# Tuning a nanobody against a helix-turn-helix protein

Target, a helix-turn-helix protein from Pseudomonadota: MELITGAQIRMARGYLRWSIKDLSNKAAIGTTTIKRMESANGVPDIKTSILQKIRLTFEDQGIIFIPQNGAGPGVRLKNPLEADQV

Starting nanobody, numbered sequentially along the chain: QVQLQESGGGLVQPGGSLRLSCAASGSSFSGAIMGWYRQPPGKQREWVATISPRGNTIYADSVKGRFAISRDNAKNTVYLQMNDLKPEDTAVYYCNAAVDGRESWGQGTQVTVSS

A model of the two together, with the target as the first chain:
């Protein structure tokens, strides 16, 4: 089971154009907790259940989390962008 | 707001199976992140499994491969299928819903795994 990083949370939130409040509402996690998780680039020092709720919230929106594997960790869209979005 | 009621707990022998149900009432079930937690005797409540509104699942390592969470949005119900039960699985099992920035908890159902 992979744990997502604070950097990946910021990447995913930015990609979706979500505020911290939007993520808070979707995942039912306090905004202060999200700010703390995003404050650094590494795996946040937080309960695994909270990190996995955030992961699932983003995966439901079509985000794939890419682990570090020679290059650094990242995110991508599961589905290609539609023609009217390019 | 979601109101939750667990059922399906009971006494079962090691190696046995049990299916827990959690019936939800109120609005927003289809948009809720649903979860199961458990509290073993004398221990703190611990996370077991989570299922997203679209059906993506994640499990605690201690139950992976043995438990399966599922949901039926038409029936406003989430399930926990528990297979290959062990004495360590003995706990009160709680259903949890997270939606609209809020969490809701059921009252719990007792699962006892004993010969």
């Amino acid at each position: 089971m992979e744990l997502i990083t604070g950097a990946q949370i910021r990447m995913a939130r930015g990609y979706l154009r979500w505020s911290i409040k939007d993520l808070s509402n979707k995942a039912a996690i306090g905004t202060t907790t999200i700010k703390r998780m995003e404050s650094a680039n590494g795996v946040p020092d937080i309960k695994t259940s909270i990190l996995q709720k955030i992961r699932l919230t983003f995966e439901d929106q079509g985000i794939i989390f890419i682990p570090q594997n020679g290059a650094g960790p990242g995110v991508r869209l599961k589905n290609p962008l539609e023609a009217d979005q390019v | 707001q979601v109101q939750l009621q667990e059922s399906g707990g009971g006494l079962v022998q090691p190696g046995g199976s049990l299916r827990l149900s959690c019936a939800a009432s109120g609005s927003s079930f289809s948009g809720a992140i649903m979860g199961w937690y458990r509290q073993p005797p004398g221990k703190q409540r611990e996370w077991v499994a989570t299922i997203s509104p679209r059906g993506n699942t994640i499990y605690a390592d201690s139950v992976k491969g043995r438990f399966a969470i599922s949901r039926d949005n038409a029936k406003n119900t989430v399930y926990l299928q528990m297979n290959d039960l062990k004495p360590e699985d003995t706990a009160v099992y709680y259903c949890n819903a997270a939606v609209d920035g809020r969490e809701s908890w059921g009252q719990g159902t007792q699962v006892t795994v004993s010969s």

Every structure and binding verdict here comes from computation, not measurement.

## The CDR3 and CDR2 loops

Binder A98, in CDR3, only grazes target A27, A28 and K53. What does A98→R do?

Prediction: Binding is reduced, and the starting design remains the current lead. The mutant has no reliable pose, but a long, positive side chain may be unwelcome so close to target K53.

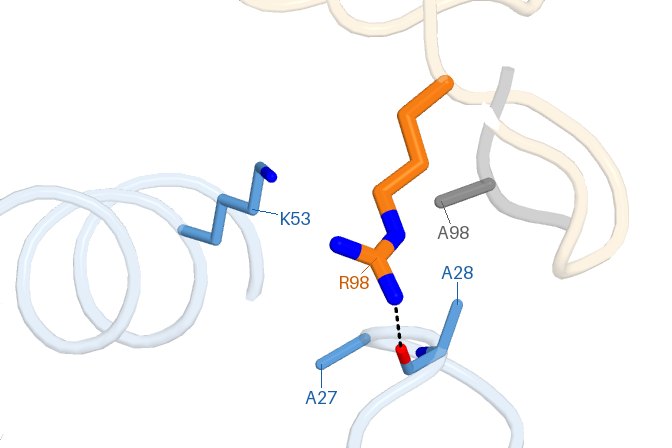
A98→R near target A27, A28 and K53, with the old side chain in gray, the new one in orange and target residues in blue. In every panel, a dashed line is a polar contact in that particular model; the text counts only contacts that most of the models share.

In CDR2, binder S52 hydrogen-bonds to target D60, while binder I58 rests against target M1, Q52 and L56. How does S52→M/I58→L fare?

Prediction: The pair impairs binding and yields no trustworthy complex. Methionine cannot replace serine's hydrogen bond, though this mutant cannot separate the two substitutions.

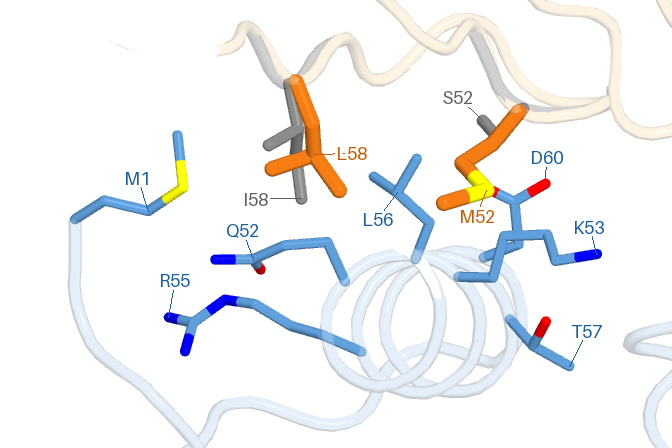
S52→M/I58→L laid onto the earlier pose, with target M1, Q52, L56 and D60.

Binder G101, in CDR3, forms a backbone-to-backbone hydrogen bond with target N25. What happens with G101→Y?

Prediction: Tyrosine is harmful, and the pose becomes uncertain. Glycine may permit a close approach or a backbone shape that larger residues cannot match.

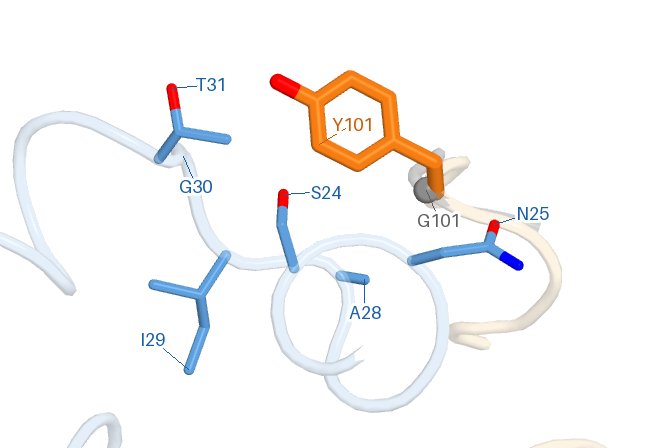
G101→Y beside target S24, N25 and A28.

Back at binder A98, with its faint contact with target A27, A28 and K53, what about A98→L?

Prediction: Binding is reduced, again without a dependable pose. Leucine is uncharged, so limited room is a better shared explanation for this and the arginine result than repulsion.

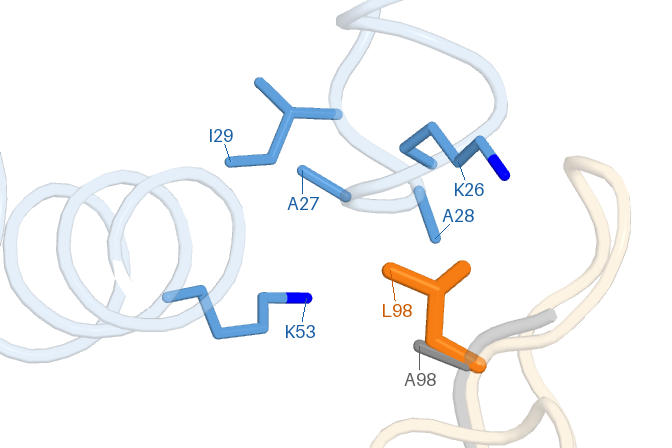
A98→L laid onto the earlier pose, near target A27, A28 and K53.

## Around target L56 and D60

Binder T50, in CDR2, presses against target L56. What follows from T50→G?

Prediction: Binding is greatly improved, and this mutant becomes the current lead. G50 hardly reaches target L56, but binder I33 now packs against target L56 and T57. Binder S52 sits closer against target D60, although binder N56 loses its hydrogen bond there. Removing the threonine side chain probably lets the neighboring residues settle onto the helix.

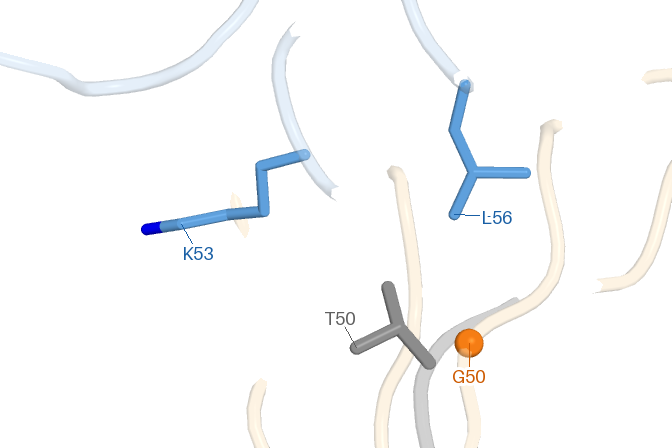
T50→G with target K53 and L56.

Binder S52 now lies against target L56 and D60, still hydrogen-bonding to the latter. How does S52→K compare?

Prediction: Lysine is very harmful, and no convincing pose emerges. A positive charge might seem to suit an aspartate, but this spot probably needs a short hydrogen-bond donor.

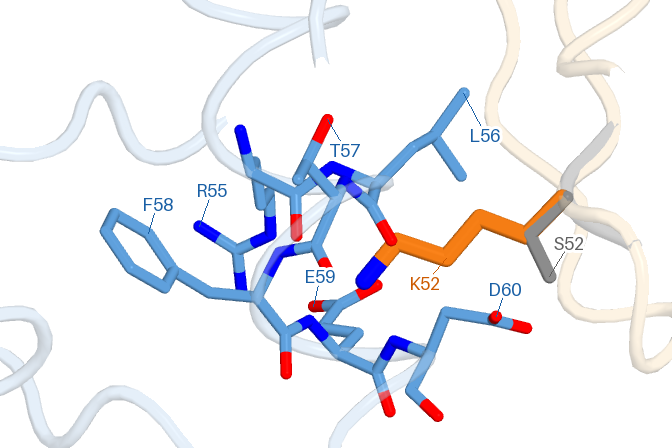
S52→K laid onto the earlier pose, near target L56 and D60.

Next along CDR2, binder P53 leans on target D60. What is the effect of P53→A?

Prediction: Binding is essentially unchanged, and the current lead keeps its proline. Alanine has the backbone NH that proline lacks, and its backbone hydrogen-bonds to target D60. Binder W47 also gains contact with target T48, while binder S52 loses its packing on target D60. These changes may cancel out.

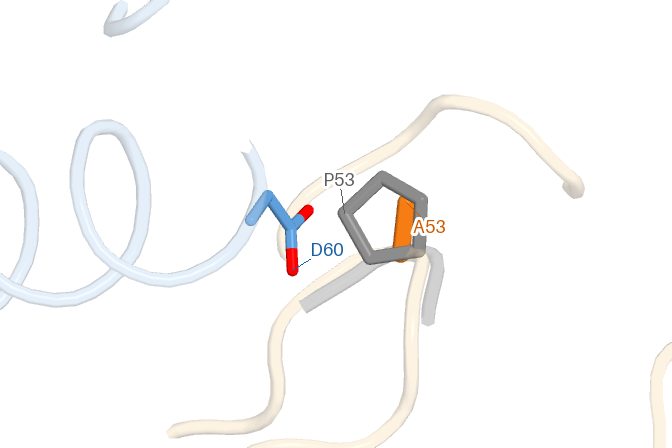
P53→A next to target D60.

Binder T57 only brushes target L56, whereas binder I58 packs against target Q52, R55 and L56. What comes of T57→L/I58→L?

Prediction: Together they improve binding, making this the current lead. Both leucines keep their predecessors' partners, and binder N56 gains contact with target E59. A subtle change of fit is plausible, but this mutant cannot assign credit to either substitution.

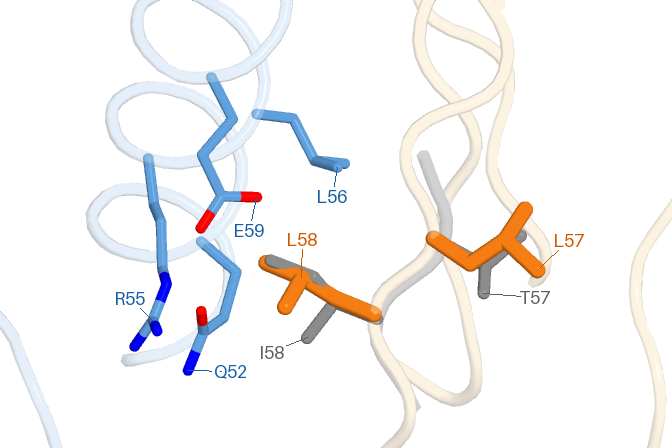
T57→L/I58→L facing target Q52, R55, L56 and E59.

Binder R54, in CDR2, holds target D60 through backbone hydrogen bonding, packing and a salt bridge. What does R54→K change?

Prediction: The substitution is helpful and is carried into the current lead. Lysine keeps the hydrogen bonding and packing but not the salt bridge. Binder N56 trades its contact with target E59 for a hydrogen bond to target D60, and binder L58 reaches target M1. Binder S52 and P53 stop packing against target D60. The slight repositioning of the loop may be worth more than the salt bridge.

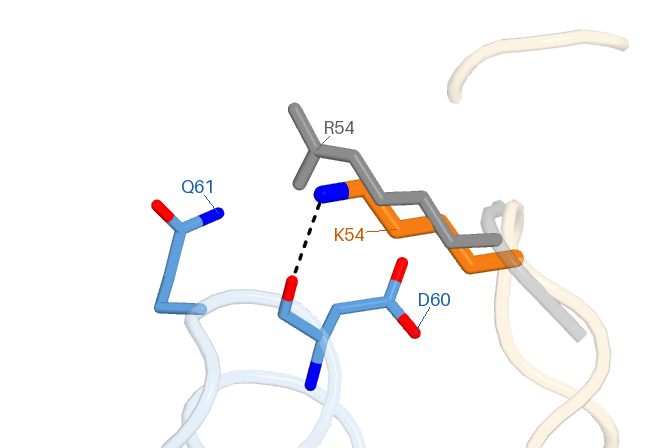
R54→K beside target D60 and Q61.

Binder I33, in CDR1, covers target L56 and T57, while binder S52 touches target L56 and hydrogen-bonds to target D60. Where does I33→L/S52→N land?

Prediction: Binding is sharply reduced, so neither substitution is kept. Binder L33 shifts from target T57 to K53, and binder N52 hydrogen-bonds to the backbone of target L56 instead of to D60. Binder P53 regains contact with target D60, but binder N56 loses its bond there and binder L58 leaves target M1. The disrupted bonding around the aspartate is a likely cause, though either substitution could be responsible.

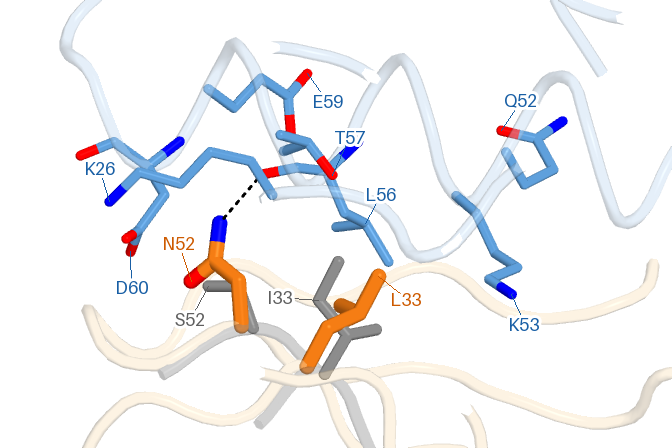
I33→L/S52→N with target K53, L56, T57 and D60.

Binder L58 spans target M1, Q52, R55 and L56. How does L58→F perform?

Prediction: Phenylalanine impairs binding, and leucine stays. The ring keeps target M1, Q52 and R55 but loses L56, while binder N56 picks up target E59. A flat ring may follow this surface less well than a branched chain.

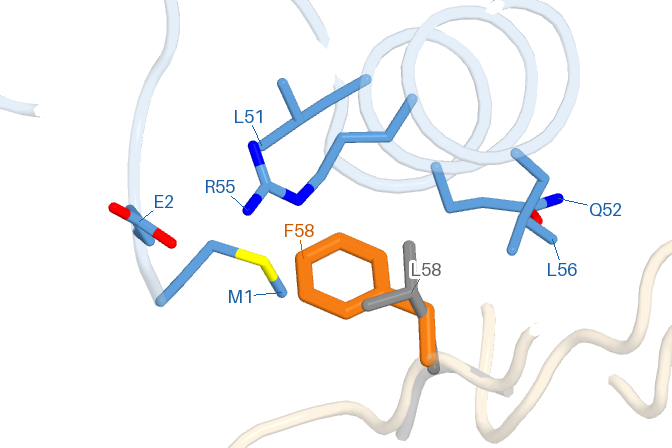
L58→F among target M1, Q52, R55 and L56.

## The rim of the interface

In CDR3, binder V99 skims target N25 and A28, and binder E103 forms a salt bridge with target K53. What does V99→A/E103→D do?

Prediction: The pair is harmless but offers no gain, so it is not carried forward. Alanine keeps the light contacts and aspartate keeps the salt bridge, suggesting that either acid can reach the flexible lysine.

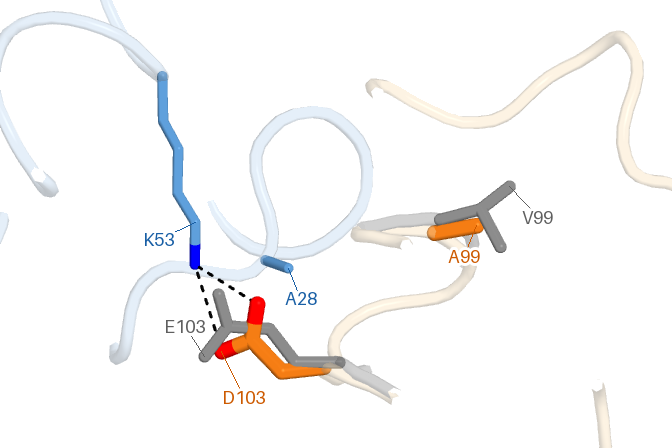
V99→A/E103→D near target A28 and K53.

Binder I51, in CDR2, makes only glancing contact with target L56. What about I51→F?

Prediction: Binding is reduced, and the current lead stands. Phenylalanine touches target L56 just as lightly, so the contacts do not explain the result.

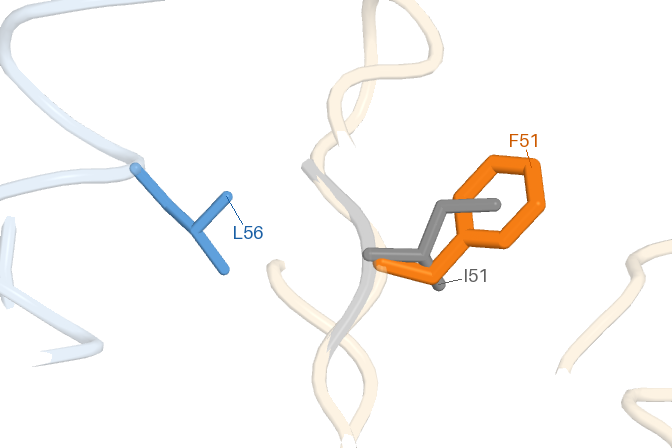
I51→F near target L56.

Binder R102, in CDR3, scarcely meets target A28. What is the result of R102→T?

Prediction: Binding stays about the same, and the current lead retains arginine. Threonine is equally peripheral, so this side chain probably contributes little.

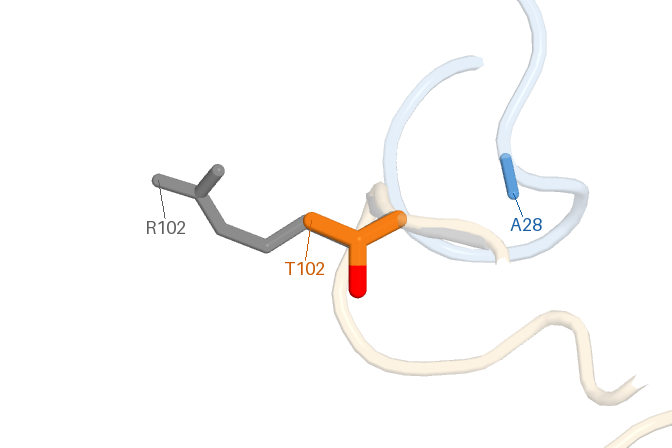
R102→T near target A28.

## Contacts with target M1 and N25

Binder L58 lies across target M1, Q52, R55 and L56, and binder G101 bonds to the backbone of target N25. How does L58→G/G101→M fare?

Prediction: The combination is harmful and is set aside. Binder G58 only grazes target Q52 and L56, while binder M101 packs against target S24, N25 and A28 without the backbone bond. Binder N56 gains target E59, but binder I33 loses target L56 and binder W47 loses target M1. The new packing apparently cannot cover the losses, though blame cannot be divided between the substitutions.

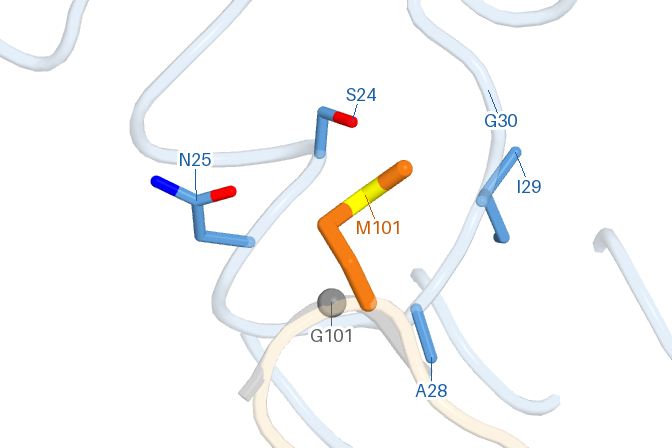
G101→M against target S24, N25 and A28.

With binder L58 contacting target M1, Q52, R55 and L56, what does the reversion L58→I do?

Prediction: Isoleucine impairs binding, so leucine remains. It keeps target Q52, R55 and L56 but loses M1, while binder N56 gains target E59. Leucine branches farther from the backbone, which may help it span the patch. This suggests that I58→L contributed to the earlier gain from T57→L/I58→L.

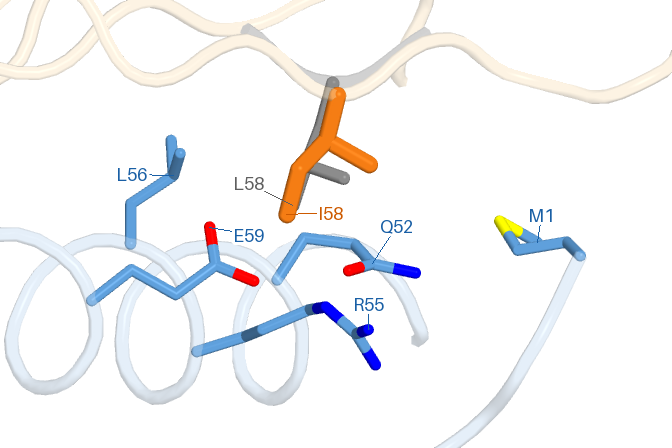
L58→I with target M1, Q52, R55, L56 and E59.

## What this target wants

The best design carries T50→G/R54→K/T57→L/I58→L. It has a confidently modelled interface and is predicted to bind far better than the start.

Final sequence: QVQLQESGGGLVQPGGSLRLSCAASGSSFSGAIMGWYRQPPGKQREWVAGISPKGNLLYADSVKGRFAISRDNAKNTVYLQMNDLKPEDTAVYYCNAAVDGRESWGQGTQVTVSS

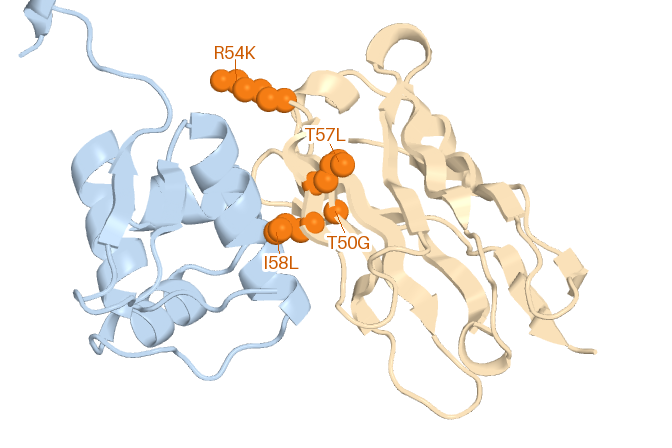
The final complex, with the target in pale blue, the binder in pale orange and side chains that differ from the start as orange spheres.

The predictions favor close hydrophobic packing around target L56. Glycine at binder position 50 appears to make room for this, with binder I33 covering target L56 and T57. At binder position 58, leucine is favored over isoleucine or phenylalanine. In the framework, binder W47 packs against target M1, T48, S49 and Q52, binder Y37 meets target S49, and binder D61 bonds to the backbone of target M1, though none of these was varied.

Target D60 is the modelled polar anchor, hydrogen-bonded by binder S52, K54 and N56. The predictions favor a small donor at binder position 52 and lysine over arginine at 54. In CDR3, they support keeping glycine at 101 for the backbone bond to target N25, and an acid at 103 facing target K53.

Binder positions 53, 99 and 102 look tolerant of the smaller residues tried. What the predictions discourage is added bulk: every mutant with a larger side chain at binder position 51, 52, 98 or 101 has reduced predicted binding.